# Recognizing a mixed surface on RsfS

A surface that mixes oily and charged groups poses a double problem: a binder must cover the nonpolar side chains without leaving the polar ones short of partners. The ribosomal silencing factor RsfS from Pseudomonadota presented such a site, made of strands, loops and an adjoining helical segment. All outcomes described here were predicted from computed structures of the complex, and nothing was measured.

Target sequence: MKSSSSPEHTPPSVPNPTSLQRWVSNPSLLAQTVIQALEDIKAKDIEQLEVRTLTSLFDTLIIASADSTRQTRALARHVEDQVRALGAPILSTEGQHSGEWILVDLGSVIVHIMQPAVRTYYDLTTLWQRPGNRPEAPPRAA

Starting binder, a helical minibinder of 65 residues: MEEIAFGLPELLRMAAEPKDPTGVRVLVAMIKRVLPEFAGQPETYDRIKRRREELEAEFERRMAQ

In the starting model, the binder's helix 1 lay against the target's Y122 and L127. Helix 2 crossed target W101 and L103 and reached D105 and the loop around T55. Each variant was made from the current lead, the best design up to that point, and compared with it.

## The end of helix 2, and helix 3

Once E37T was introduced, the binder was predicted to be neither appreciably tighter nor weaker. Binder E37, on helix 2, had hydrogen-bonded to target T55 and S56 and rested against L57. The shorter threonine only grazed T55 and L57. Those hydrogen bonds apparently contributed little, perhaps because water could replace them. The starting design remained the lead.

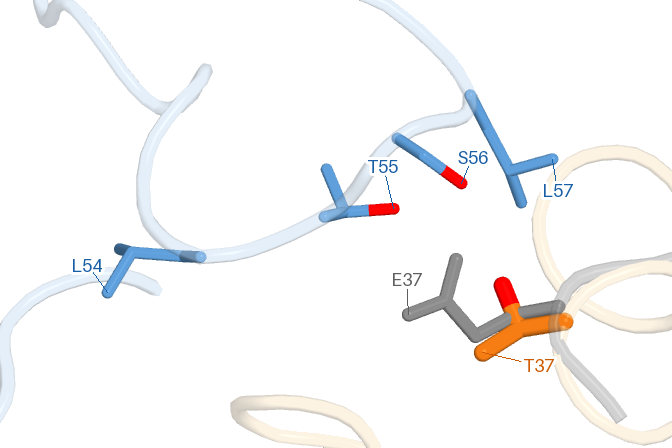
Close-up of E37T near target T55, S56 and L57, with the old side chain in gray, the new one in orange and target residues in blue. The close-ups each come from a single predicted structure, whose polar contacts are dashed; the text goes by what most predictions agree on, which may be fewer bonds.

R52M raised predicted binding relative to the starting design. Neither arginine nor methionine at this helix 3 position made lasting contact with the target. Elsewhere, binder M30 reached target L124, while E37 left L57. Any benefit was presumably indirect, and the contacts did not explain it. R52M was carried forward.

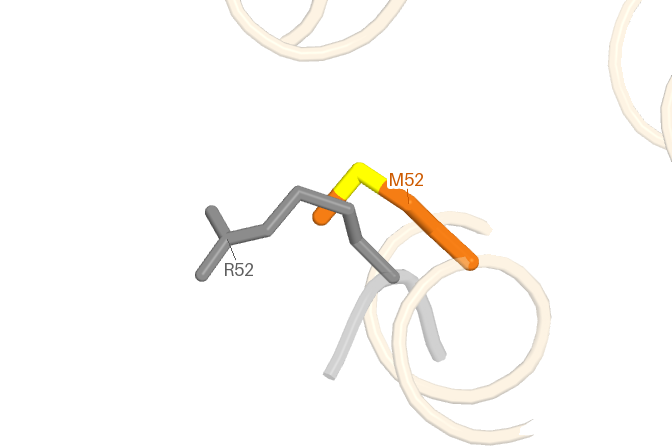
Close-up of R52M, with no target residue near enough to be drawn.

## Helix 1 and the target's helical segment

For this binder, E3L with L11S was predicted to hinder binding severely. Binder E3 had only brushed target R130 and N133, whereas L11 had nestled against Y122 and L127. The variant could not be placed reliably on the target. Putting a small, polar serine into a nonpolar contact was the likelier cause, though the two mutations were not separated. Both were discarded.

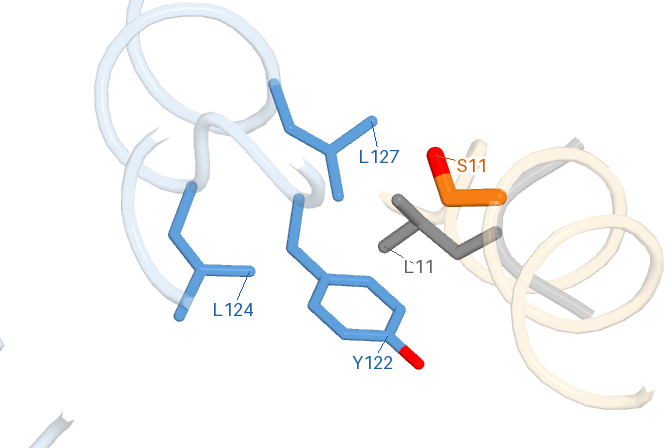
Close-up of L11S with target Y122, L124 and L127.

For L8M with P18R, computed binding was much higher. Binder L8 had skimmed target L127, and the longer methionine lay against both L127 and W128. P18 had made no persistent contact, but arginine reached target Y121, whose aromatic ring suited a long, flat-ended cation. Binder M30 gained target I110, while binder M14, K19 and A29 lost contacts. Either mutation could have driven the gain, and both entered the current lead.

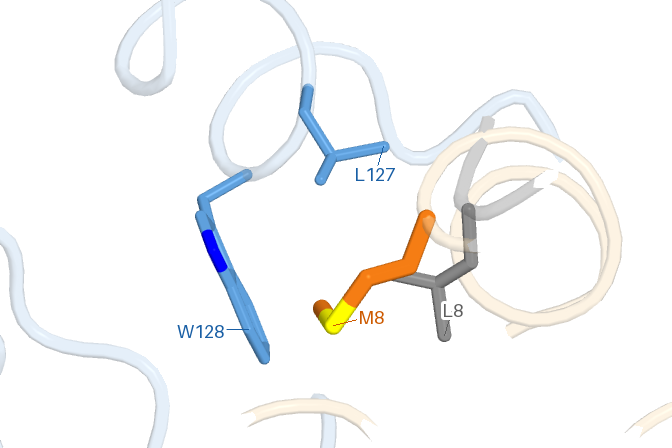
Close-up of L8M with target L127 and W128.

## Helix 2 across the strands

The R25Q variant was predicted to associate about as readily as the current lead. Binder R25 had formed a salt bridge with target E94, and glutamine replaced it with a neutral hydrogen bond. Binder A29 also settled against E94, and R33 against target F58. A positive charge thus seemed dispensable here, at least with a polar partner remaining. The mutation was not retained.

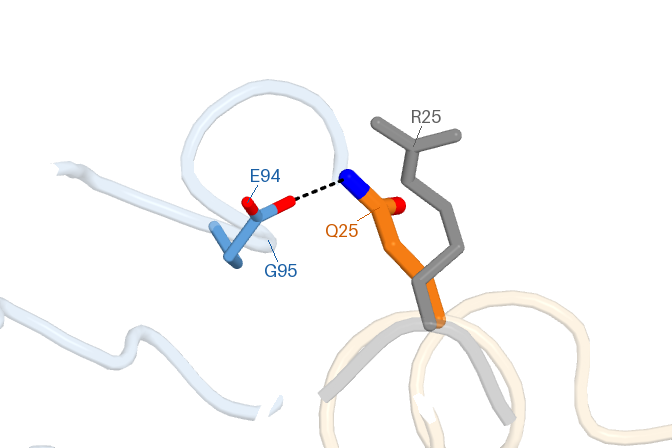
Close-up of R25Q with target E94 and G95.

Once E3D, V26W and E37N were introduced, the binder became far weaker in the prediction. Binder E3 had leaned on target R130, V26 on W101 and L103, and E37 had hydrogen-bonded to T55 and the S56 backbone. No dependable arrangement emerged for the variant. Tryptophan may have been too large for the space that valine filled, although shortening the two glutamates could also have mattered. The lead was unchanged.

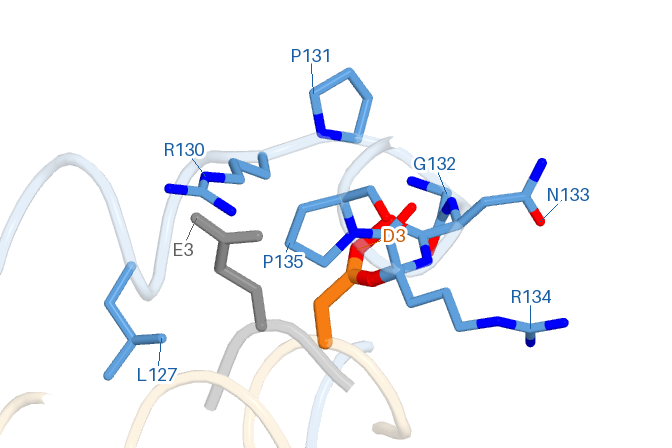
Close-up of E3D with target L127 and the stretch from R130 to P135.

E37Q left predicted binding essentially flat. Glutamine, the same length as glutamate, preserved the hydrogen bonds to target T55 and the S56 backbone, and binder M1 also met T55. Together with E37T, this suggested that the loop did not require a negative charge. The lead kept E37.

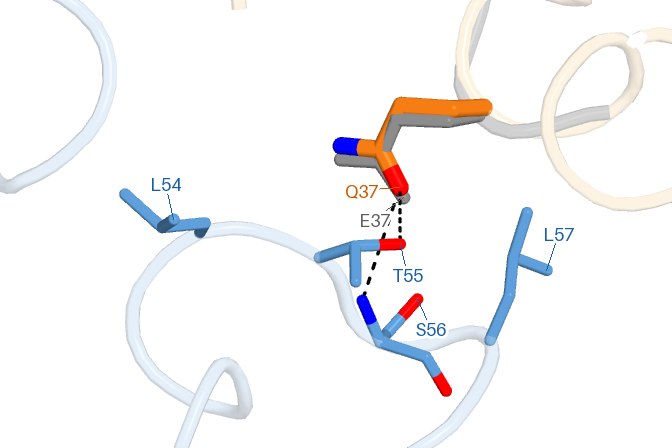
Close-up of E37Q with target L54, T55, S56 and L57.

The combination of G23S, R33H and P36S was predicted to hinder binding greatly. Binder R33 had formed a salt bridge with target D105 and a hydrogen bond to the G107 backbone. Histidine, shorter and mostly uncharged, made neither and lay against target F58. Serine at 36 largely gave up proline's contact with target L57, while serine at 23 pressed against W101 and Y122, which glycine had scarcely reached. Losing the arginine's interactions was a plausible cause, but was not isolated. None of these mutations was kept.

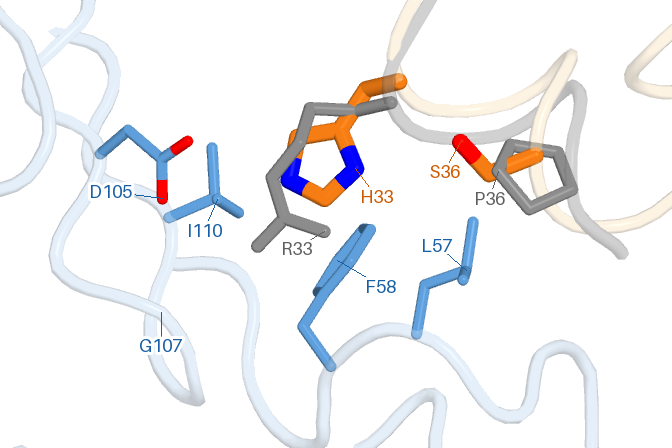
Close-up of R33H and P36S with target L57, F58, D105, G107 and I110.

For G23A, V26A and P36G together, modelled binding was lower. Alanine at binder position 23 touched target W101 and Y122, but alanine at 26 kept only W101 and lost L103. Glycine at 36 hardly reached target L57. Thinner nonpolar coverage could account for the decline, as could crowding at 23. The current lead stood.

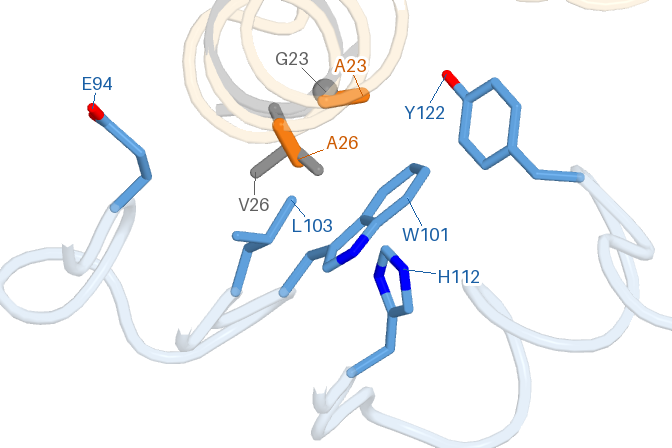
Close-up of V26A and G23A with target E94, W101, L103, H112 and Y122.

## The binder's N-terminus and the face of helix 2

The I4T variant was expected to associate about as well as the current lead. Binder I4, on helix 1, had rested on target L127 and W128, while the smaller, more polar threonine made no sustained contact. The isoleucine's contacts therefore seemed to be worth little. I4T was not adopted.

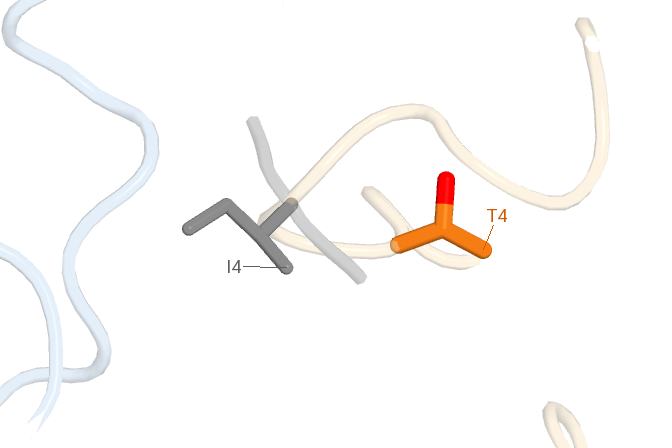
Close-up of I4T with the old binder laid onto the new pose and no target residue near enough to be drawn.

With I4L, R33Q and E37V in place, the binder was predicted to be much weaker. Leucine at 4 still met target L127 and W128. Valine at 37 lay against target T55 and L57 without hydrogen bonds. Glutamine at 33 hydrogen-bonded to target D105, but lost the salt bridge and the bond to the G107 backbone. Binder M8, T22 and M30 also shed contacts. Position 37 had tolerated single mutations, so suspicion fell more on 33, though I4L may have contributed. The variant was dropped.

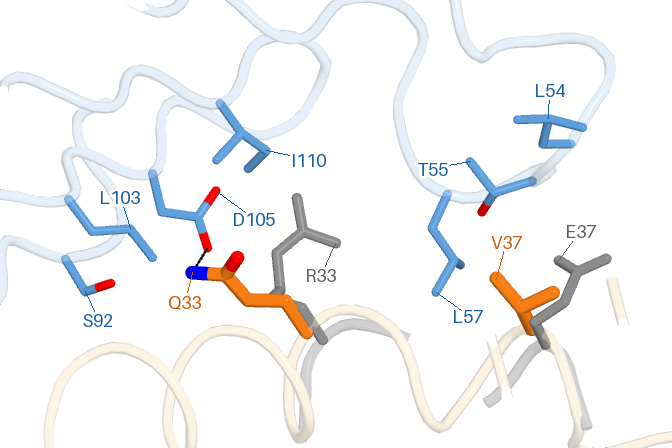
Close-up of R33Q and E37V with target residues including T55, L57, D105 and I110.

M1F brought predicted binding down relative to the current lead. The binder's terminal methionine had only brushed target L54 and N133, whereas phenylalanine lay firmly against L54 and T55. The added contact did not explain the loss, and showed that touching more of the target was no guarantee of improvement. M1 stayed.

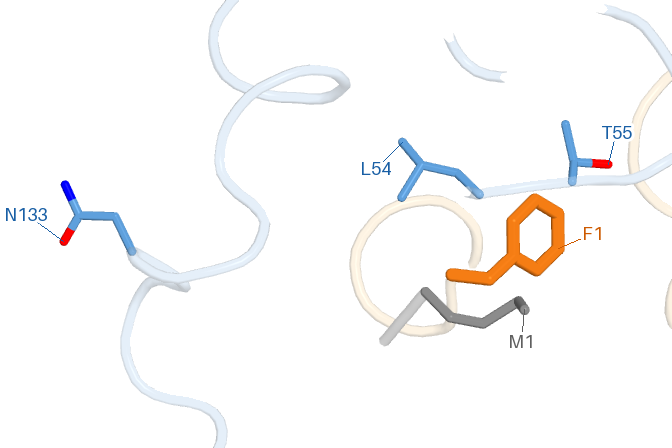
Close-up of M1F with target L54, T55 and N133.

For this binder, R18M with V26R was computed to impair binding heavily. Binder R18 had lain against target Y121, and V26 against W101 and L103. The variant's position on the target was left uncertain. A long, charged arginine at 26 would have been hard to accommodate on that nonpolar patch, though the change at 18 could have shared the blame. Neither mutation went forward.

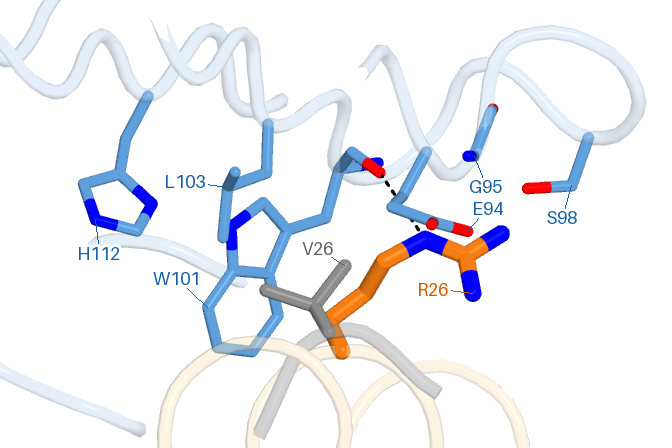
Close-up of V26R with target E94, G95, S98, W101, L103 and H112.

For L27Y, predicted binding was far lower. Binder L27 had fitted against target W101 and Y122. Tyrosine kept both and reached L124, but binder L11 lost target Y122 and V34 lost W128. The larger, hydroxyl-bearing ring probably disturbed the fit of both binder helices. Because this mutation stood alone, the preference for leucine could be assigned to this position, and L27 was kept.

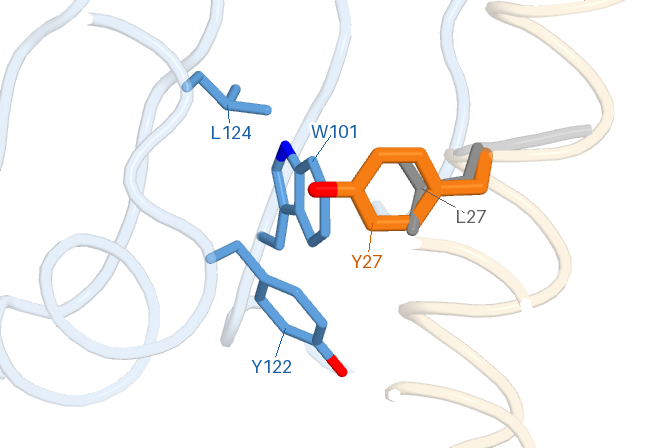
Close-up of L27Y with target W101, Y122 and L124.

The variant carrying M1V, E3F and R33E was predicted to associate far less readily than the current lead. Binder M1 had grazed target L54, E3 had touched R130, and R33 had paired with D105. No trustworthy complex was obtained. Glutamate at 33 would have faced the like charge of D105, a likely source of repulsion, although the other mutations could not be excluded. The lead was again unchanged.

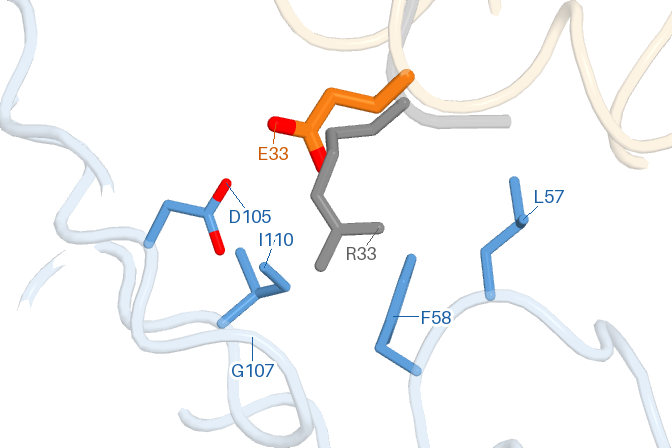
Close-up of R33E with target L57, F58, D105, G107 and I110.

## Helix 1 beside target L127 and W128

Once M8L, P9L and T44I were introduced, the binder became tighter in the prediction. The restored leucine at 8 kept target L127 but gave up W128, which binder M1 now contacted along with T55. Binder E37 lost its bond to the target's S56 backbone. Positions 9 and 44, on helices 1 and 3, made no stable target contact before or after. Replacing proline may have steadied helix 1, but no mutation could be credited individually. This variant became the current lead, showing that methionine at 8 was not essential.

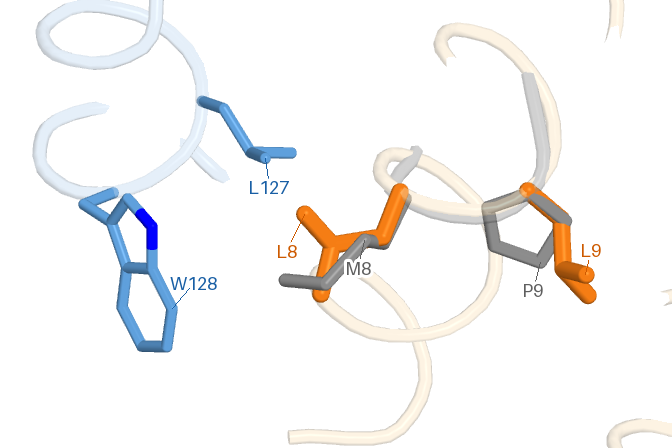
Close-up of M8L and P9L with target L127 and W128.

I4L, made alone on this new lead, lowered predicted binding. Binder I4 had rested on target W128. Leucine touched both L127 and W128, but binder M1 lost its contact with W128. Since threonine had been tolerated earlier, leucine's different branching may have disturbed the local fit, rather than isoleucine being indispensable. The mutation was rejected.

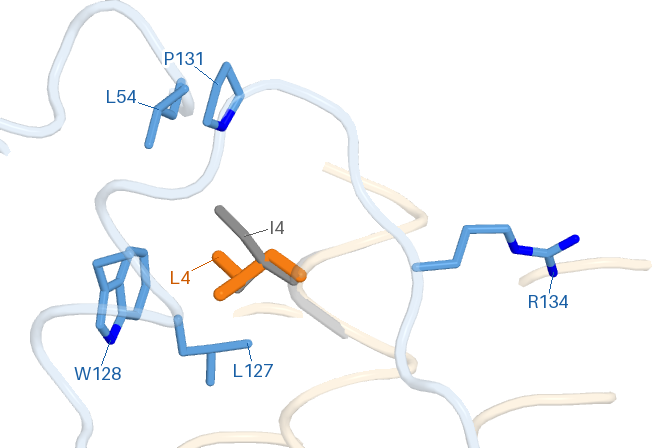
Close-up of I4L with target L54, L127, W128, P131 and R134.

## The interface as a whole

The best design carried P9L, P18R, T44I and R52M. It was predicted to bind far better than the starting design, and its interface was modelled with confidence. Of those four positions, only 18 contacted the target.

Final binder: MEEIAFGLLELLRMAAERKDPTGVRVLVAMIKRVLPEFAGQPEIYDRIKRRMEELEAEFERRMAQ

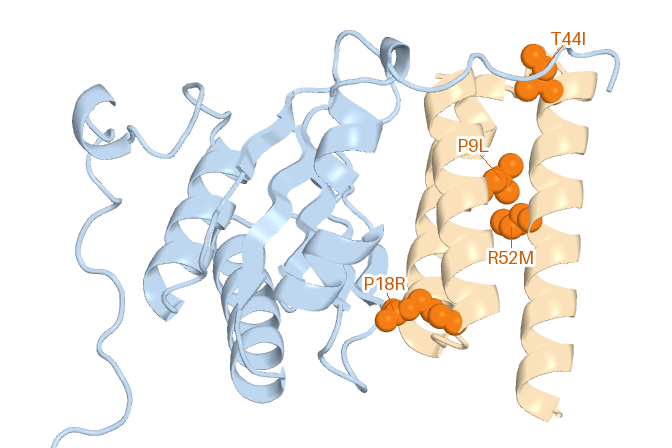
The whole final complex, with the target in pale blue, the binder in pale orange and side chains that differ from the start as orange spheres.

The predictions favored a nonpolar center of moderately sized side chains. Binder V26 and L27 covered target W101, L103 and Y122, while M30 lay among L103, I110, H112 and W128. On helix 1, L8 and L11 met target L127 and Y122, and R18 lay against Y121. Beside this center, they favored arginine at binder position 33, able to reach both target D105 and nearby backbone. Every variant that replaced it fared far worse, although each carried other mutations too.

The margins were more permissive, accepting glutamine at binder position 25, glutamine or threonine at 37, and threonine at 4. The predictions disfavored tyrosine at 27, phenylalanine at 1 and leucine at 4. Less directly, they argued against serine at 11 and against bulk, charge or truncation at 26. Overall, they favored a close aliphatic fit to the target's aromatic residues and a positive partner for D105 over simply adding contacts.